Client: The target is arylmalonate decarboxylase from Alphaproteobacteria: MRSETLAAAQRAGLTDLEGMPRLGVLVPPANPTVEPELARLLLPAGKLYAARFPVMPDTTLDERNARYIDLYGPTLGQMAGLSLNAAVVGLTGPSYRLLPDGDRALSERLGTEAMKVATASHAIGCLLEALGVRRLALVSPYQKALTAQAVAYWEAAGHDVVQVVSLSETFRAYEMGTADVQRGLDGISGEAQAVVISGTGLLTLPAILAARQAGSVPVLSSNIACAWWLRRAAGVRVSAPVLEAVLPEVA

The starting binder is a nanobody, numbered sequentially along its chain: EVQLVESGGRLVRTGGSLRLSCAASGFTFSKYIMGWFRQAPGKEREVVAAITRSGVYSWHADFVKGRFTISRDNAKNTVYLQMNSLKPEDTAVYYCAAAINFLEDGGLDEAYWGQGTQVTVSS

Structure prediction before any mutation:
């Protein structure tokens, strides 16, 4: 009777969430993209929970970056009652000044044996290592100084950044869509082993899928890397069709 | 011993061009980001331009955008600043700097500094 109840629900398209791990993400207050992209990439793992950083008006860039890092622990704490299996920090900017070793140490310090944590940049680094990538191209929606920090981060991780494509002179990632990302990917030469799209705020998945179907090298958004990392950290073994479509190398 | 030695600073007329060089020794040049900074009399030191370890990406302060270009040659352990369309307000001592990291404001974290080279732009 209970097994027929679940079978009937599944025939109606209701994925059974019982027994699935609980996954967390910390989200910048104005970021409209992390949650919907992660939700799509993680399916059928449907237990995704978010906590938002506070809005920080009247602060300098340096003040915000320092305060974001200080807020990671307290913001994770808002979800402590959920007994999360893994969590990611859904932004990259504050990690770049820590460099890869500092970023990994921060990720480890935020986690516990029961709940592993990674920043988005650390998750990307883990994925690049798993794919054996030495040479990468960077597609960046950021202004010049933050783009330069991202390049320095990947160089310090031991990668050769062989190309940088800037999508805009000012930060407009939350306003960008498929056509903008397609133009960025169209600008990539043939020397990179993978493309990294910086930031968590871009809508990327249709453009990435199109490029992959056209035979491009692997294209990693921050949100793709976060989804991949969360699944591994939480021990999710069920197939993730969207993630596998945009990055079949991890299937 | 880390050394950064700037050269090429001199007197030029408004509208002129000048190329600065900075020769580096005592460290693995290709492992460092490089920058050019300047300081006019009575003013704070300010970033002019910076370039990543490989040279794949660079940026320039807004006040020199379109006029100055930073570049590097890792085989020669040298960073350059090509200065075009010079103005009297570009008069300053120009410093080369090396660091392992950028700051969010475009500065350099834990930088090594050269002694500077004087650029003077006359009316």
């Amino acid at each position: 009777m209970r097994s027929e109840t679940l079978a009937a629900a599944q025939r109606a398209g209701l994925t059974d969430l019982e027994g699935m791990p609980r996954l967390g993400v910390l989200v910048p207050p104005a970021n409209p993209t992390v949650e919907p992209e992660l939700a799509r990439l993680l399916l059928p793992a449907g237990k995704l929970y978010a906590a938002r950083f506070p809005v920080m008006p009247d602060t300098t860039l340096d003040e915000r970056n320092a305060r974001y890092i200080d807020l990671y622990g307290p913001t994770l704490g808002q979800m402590a009652g959920l007994s999360l299996n893994a969590a990611v920090v859904g932004l990259t900017g504050p990690s770049y000044r820590l460099l890869p070793d500092g970023d990994r140490a921060l990720s480890e310090r935020l986690g516990t044996e029961a709940m592993k944590v990674a920043t988005a940049s650390h998750a990307i680094g883990c994925l690049l290592e798993a794919l054996g990538v030495r040479r990468l191209a960077l597609v960046s929606p950021y202004q010049k100084a933050l783009t330069a920090q991202a390049v320095a981060y990947w160089e310090a991780a031991g990668h050769d950044v062989v190309q940088v494509v800037s999508l805009s002179e000012t930060f407009r990632a939350y306003e960008m869509g498929t056509a903008d990302v397609q133009r960025g990917l169209d600008g990539i030469s043939g020397e990179a082993q993978a493309v990294v799209i910086s930031g968590t705020g871009l809508l990327t998945l249709p453009a990435i899928l199109a490029a992959r179907q056209a035979g491009s090298v692997p294209v990693l958004s921050s949100n793709i890397a976060c989804a991949w990392w969360l699944r591994r950290a939480a021990g999710v073994r069920v197939s993730a069709p969207v993630l596998e479509a945009v990055l079949p190398e991890v299937a | 011993e880390v050394q950064l030695v700037e050269s090429g600073g001199r007197l030029v007329r408004t509208g002129g061009s000048l190329r600065l060089s900075c020769a580096a020794s005592g460290f693995t040049f290709s492992k460092y980001i490089m920058g050019w900074f300047r300081q006019a009399p009575g003013k704070e030191r300010e970033v002019v331009a910076a370039i990543t370890r490989s040279g794949v990406y660079s940026w320039h302060a807004d006040f020199v955008k379109g006029r100055f270009t930073i570049s590097r040659d890792n085989a020669k352990n040298t960073v350059y600043l090509q200065m075009n369309s010079l103005k009297p307000e570009d008069t300053a001592v120009y410093y080369c700097a090396a660091a392992i990291n950028f700051l969010e404001d475009g500065g350099l974290d834990e930088a090594y500094w050269g002694q500077g080279t004087q650029v003077t732009v006359s009316s």

Consultant: All structures and outcomes here are computed predictions, untested by experiment.

Client: The first trial changes the binder's threonine 52 to asparagine and arginine 53 to tyrosine. What happens?

Consultant: The pair ranks far worse than the start, which remains our reference, the best design so far. In CDR2, Thr52 rests against target Val151, while Arg53 forms a salt bridge with target Glu155. Losing that charge pairing may hurt, but the variant cannot be placed reliably, and neither swap is isolated.

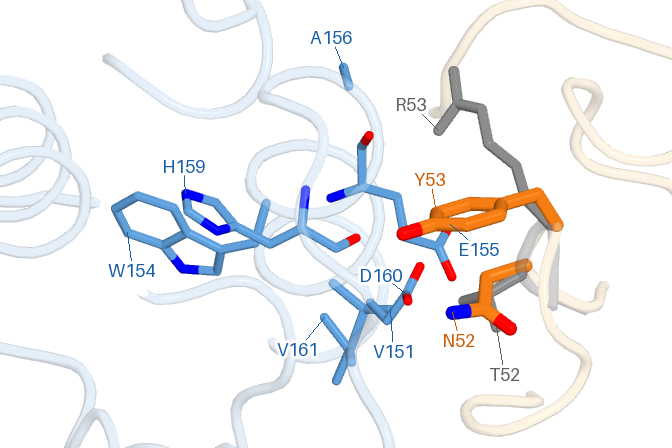
Threonine 52 to asparagine and arginine 53 to tyrosine, overlaid near target Val151 and Glu155, with old side chains gray, new ones orange and target residues blue. Only one of the repeated predictions is pictured each time, with dashes for its possible hydrogen bonds; the text follows the consensus of the predictions, so the two can differ.

Client: What about valine 56 to phenylalanine with glutamate 104 to histidine?

Consultant: This is predicted to weaken binding greatly. Binder Val56 lies against target residues Val161 to Val164, and Glu104 in CDR3 pairs with target Arg97. No dependable pose emerges, so added bulk and lost charge are only possible causes.

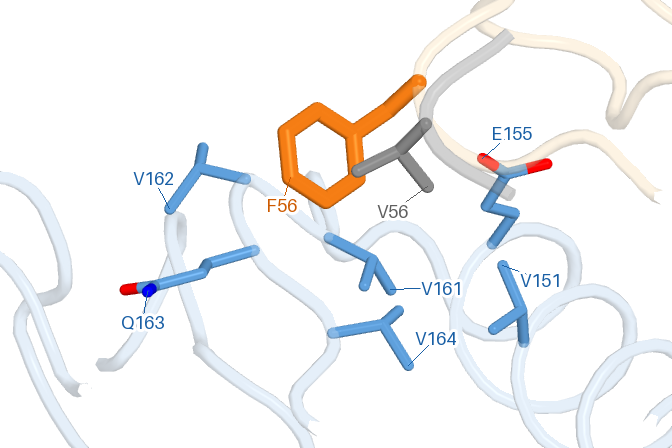
Valine 56 to phenylalanine, beside target Val161, Val162, Gln163 and Val164.

Client: And arginine 53 to tryptophan with tyrosine 57 to tryptophan?

Consultant: That variant underperforms badly in silico. Binder Tyr57, in CDR2, nestles among target Lys144, Thr147, Ala148 and Val164. A larger ring might fit poorly there, and Trp53 cannot form arginine's salt bridge, though the new arrangement is uncertain.

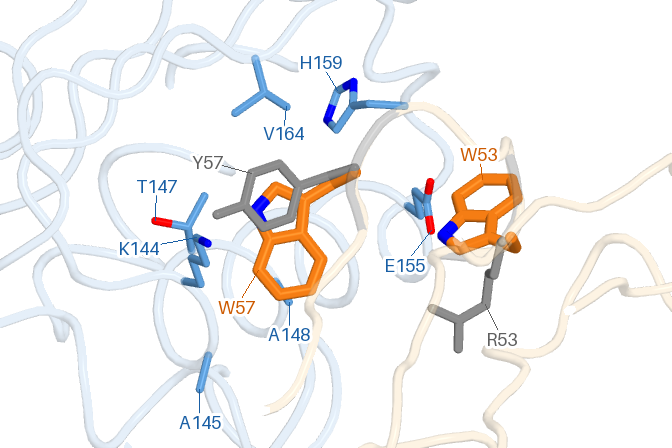
Arginine 53 to tryptophan and tyrosine 57 to tryptophan, overlaid near target Lys144, Ala148 and Glu155.

Client: How does tyrosine 57 to glutamate fare with glutamate 104 to serine?

Consultant: It ranks far worse. The binder gives up both Tyr57's aromatic packing and Glu104's salt bridge. With no trustworthy structure for the variant, the blame cannot be divided.

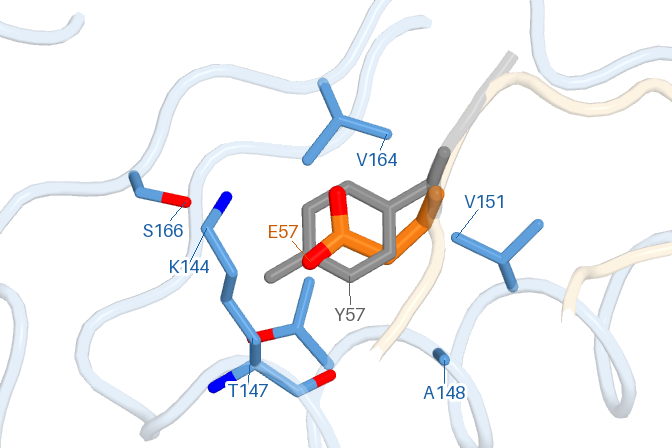
Tyrosine 57 to glutamate, among target Lys144, Thr147, Ala148 and Val164.

Client: What does leucine 103 to tyrosine do?

Consultant: It is predicted to strengthen binding greatly, and this design becomes the reference. In CDR3, Leu103 only grazes target Gln149, whereas Tyr103 lies against target Asp62, Arg97 and Gln149. A broad ring with a polar tip plausibly suits this polar patch better. Binder His60 and Asn101 also gain hydrogen bonds to target Lys144 and Tyr96, respectively, although the backbones of binder Arg53 and Ser54 lose theirs to target Glu155.

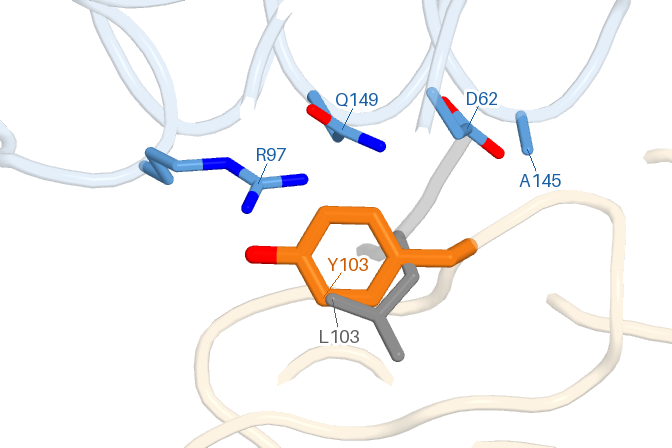
Leucine 103 to tyrosine, overlaid near target Asp62, Arg97 and Gln149.

Client: What about isoleucine 33 to phenylalanine with aspartate 105 to tyrosine?

Consultant: Together they rank worse. In CDR1, Phe33 keeps isoleucine's contact with target Ala152 and adds Ala148, while Tyr105 in CDR3 finds no lasting partner. Elsewhere, binder Val56, Ile100 and Asn101 lose contacts with target Val164, Leu99 and Tyr96, respectively, suggesting that the added bulk unsettles neighbouring loops.

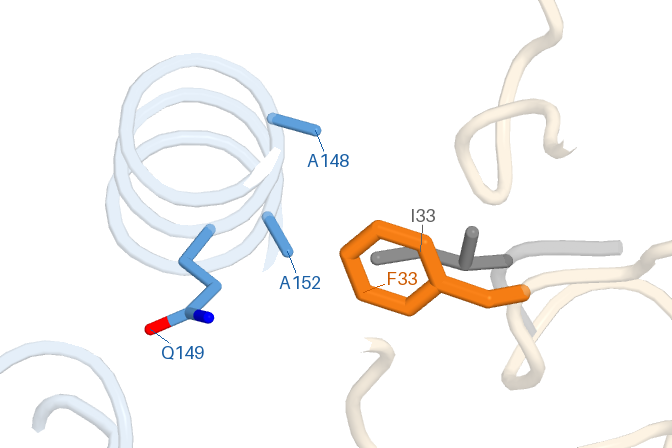
Isoleucine 33 to phenylalanine, beside target Ala148, Gln149 and Ala152.

Client: And serine 54 to tyrosine?

Consultant: The swap is predicted to be damaging. Binder Ser54, in CDR2, hydrogen-bonds to target Glu155, whereas tyrosine merely leans against it. The bond from binder Asn101 to target Tyr96 also disappears. The short side chain seems to hold its hydroxyl where the carboxylate can use it.

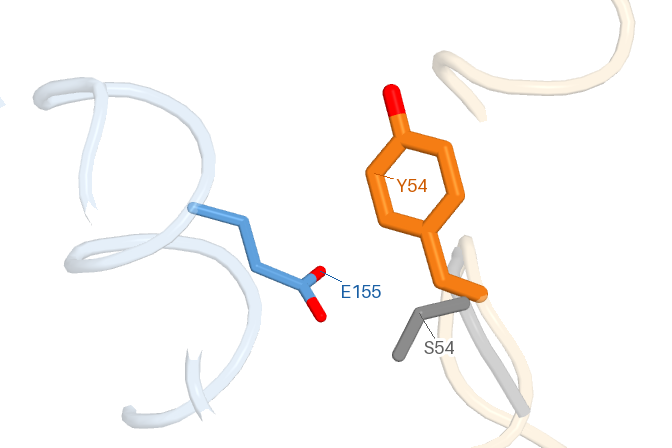
Serine 54 to tyrosine, beside target Glu155.

Client: How about aspartate 105 to asparagine?

Consultant: It is predicted to be tolerated, ranking about level, so the reference stays. Binder Asp105 sits near the similarly charged target Asp62. Asparagine removes that charge but makes no stable contact, so any repulsion probably costs little.

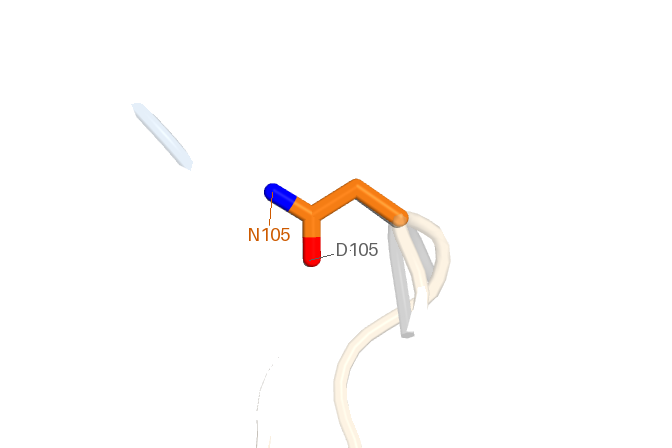
Aspartate 105 to asparagine, with no target residue near enough to draw.

Client: What comes of tryptophan 59 to phenylalanine?

Consultant: It outperforms the reference in silico and is carried forward. In CDR2, Trp59 touches target Lys144 and Ala145; Phe59 keeps these and reaches Ala148 too. The smaller ring may settle more easily against this helix.

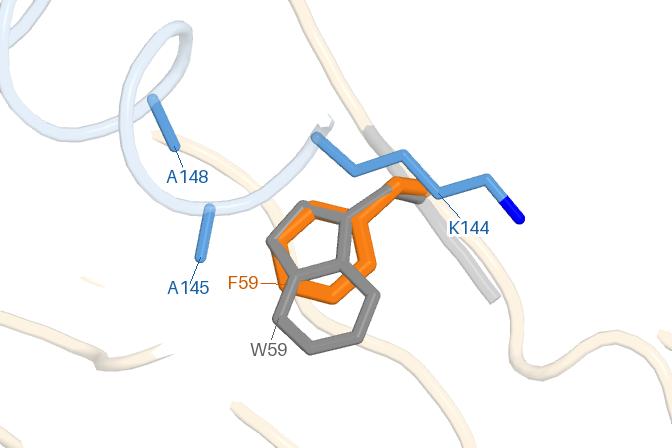
Tryptophan 59 to phenylalanine, beside target Lys144, Ala145 and Ala148.

Client: And threonine 52 to valine with glutamate 104 to alanine?

Consultant: The pair is predicted to be advantageous, and both swaps join the reference. Binder Val52 keeps threonine's contacts with target Ala148 and Val151 and adds Glu155; a methyl replacing a hydroxyl may suit that largely nonpolar spot. Binder Glu104, by now touching target Asp62, Gln143 and Ala145, gives way to an alanine touching only Asp62. Binder Arg53 and Ser54 regain backbone hydrogen bonds to target Glu155, while binder Val56 loses packing. Either swap could be responsible.

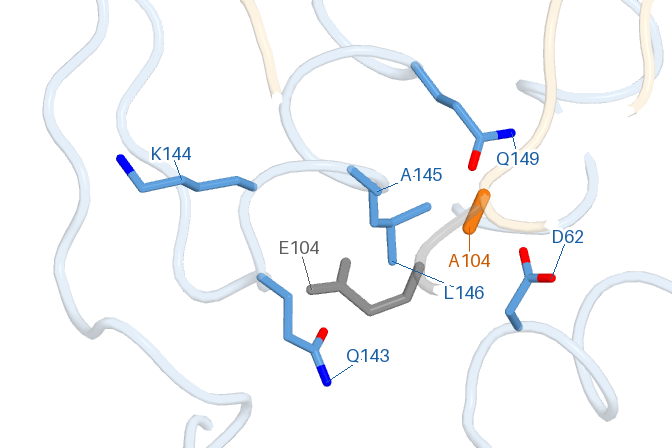
Glutamate 104 to alanine, near target Asp62, Gln143 and Ala145.

Client: What does tyrosine 57 to lysine do?

Consultant: Predicted binding weakens sharply. Binder Tyr57 spans target Lys144, Thr147, Ala148, Val151 and Val164. Lysine lacks that flat surface and could bring positive charge near Lys144, a plausible explanation, although the variant has no reliable pose.

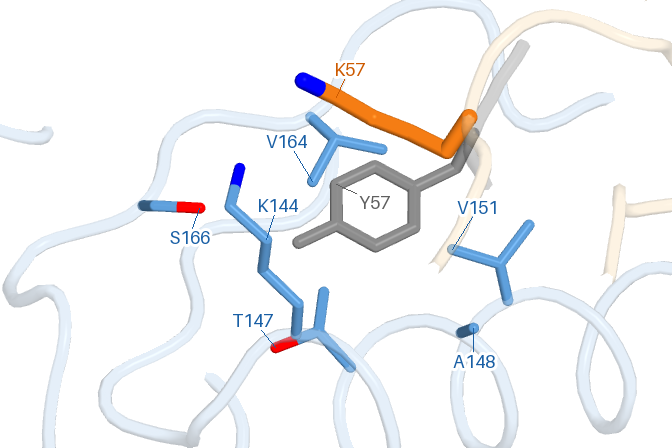
Tyrosine 57 to lysine, overlaid near target Lys144, Val151 and Val164.

Client: How about isoleucine 33 to tryptophan with phenylalanine 59 to serine?

Consultant: This trial ranks far worse. Binder Trp33 adds contacts with target Ala148 and Gln149, and Ser59 still touches target Lys144 and Ala145, but binder Arg53 and Ser54 lose hydrogen bonds to that helix. Bulk at 33 may displace CDR2, or serine may offer too little surface at 59.

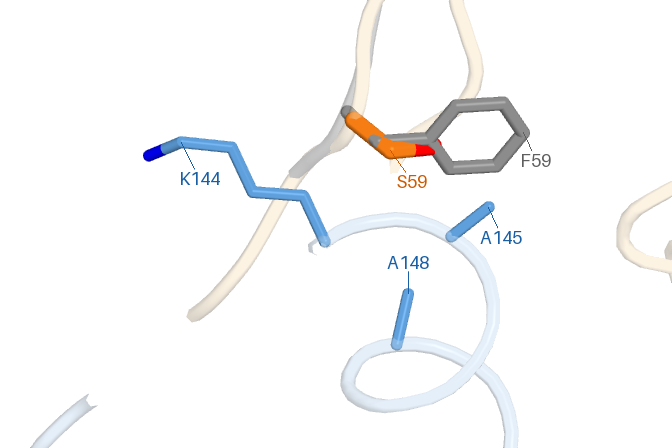
Phenylalanine 59 to serine, beside target Lys144, Ala145 and Ala148.

Client: And arginine 53 to glutamate?

Consultant: It is predicted to be severely damaging. Binder Arg53 hydrogen-bonds to the backbone of target Ala152 and lies against Glu155. Glutamate would put a negative charge beside that acid, so repulsion is likely, though the variant's placement is unresolved.

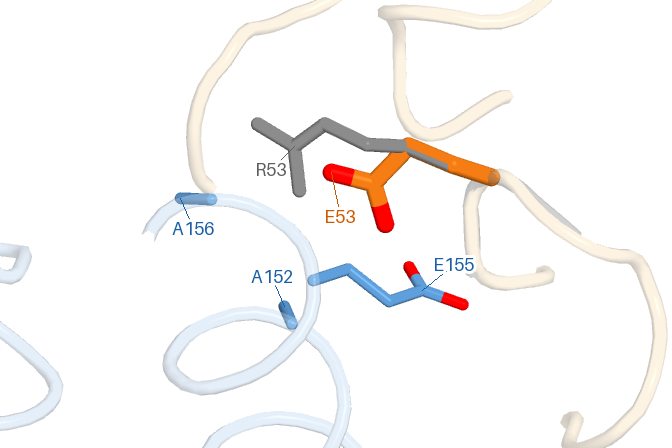
Arginine 53 to glutamate, overlaid near target Ala152, Glu155 and Ala156.

Client: What about isoleucine 33 to tyrosine with valine 52 to asparagine?

Consultant: They underperform heavily in silico. Binder Ile33 touches target Ala152, and Val52 covers target Ala148 and Val151. Larger, more polar replacements may suit this nonpolar face poorly, but no credible pose is available to show it.

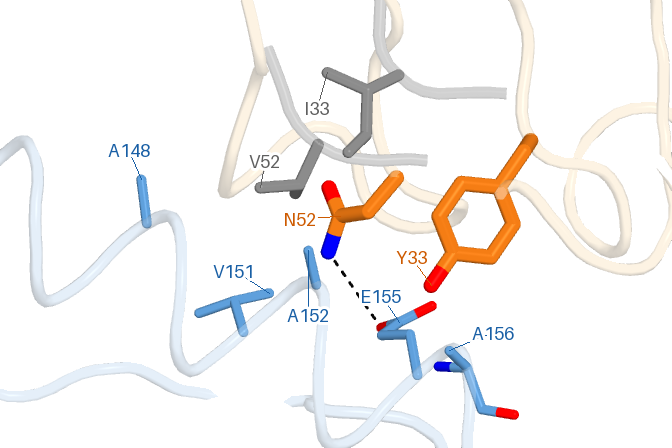
Isoleucine 33 to tyrosine and valine 52 to asparagine, overlaid near target Ala148, Val151 and Ala152.

Client: And asparagine 101 to glycine?

Consultant: That is predicted to weaken binding greatly. In CDR3, Asn101 hydrogen-bonds to the backbones of target Tyr96 and Arg97 and rests on Leu99. Glycine keeps no persistent contact, and binder Arg53 loses its bond to target Ala152. The amide probably anchors the loop, which glycine may also loosen.

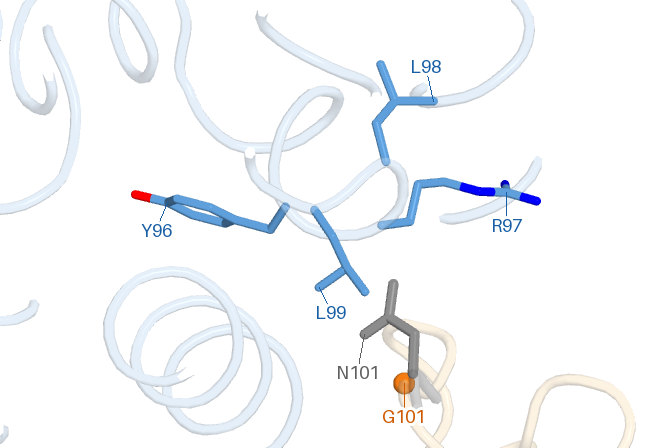
Asparagine 101 to glycine, beside target Tyr96, Arg97 and Leu99.

Client: Which design is best overall?

Consultant: The one combining leucine 103 to tyrosine, tryptophan 59 to phenylalanine, threonine 52 to valine and glutamate 104 to alanine. It ranks far better than the start, with a confidently predicted interface: EVQLVESGGRLVRTGGSLRLSCAASGFTFSKYIMGWFRQAPGKEREVVAAIVRSGVYSFHADFVKGRFTISRDNAKNTVYLQMNSLKPEDTAVYYCAAAINFYADGGLDEAYWGQGTQVTVSS

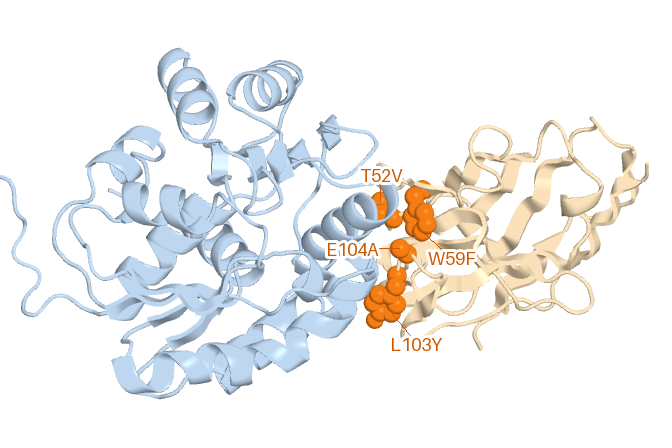
The whole final complex, with the target pale blue, the binder pale orange and side chains differing from the start as orange spheres.

Client: So what does this target want from a binder?

Consultant: The predictions favor close packing along the target helix from Lys144 to Glu155. On the binder, that means tyrosine at 57, phenylalanine over tryptophan at 59 and, judging only from paired swaps, compact nonpolar residues at 33 and 52. Binder Arg53 and Ser54 supply the hydrogen bonds around target Glu155.

In CDR3, they favor Asn101 against the target backbone and Tyr103 against target Arg97. Alanine serves at 104, at least alongside Val52, and the charge at 105 seems unimportant.

They disfavor an acid at binder position 53, a bulky ring at 54, lysine at 57, glycine at 101 and possibly aromatics at 33, where extra local contacts can come with lost hydrogen bonds elsewhere.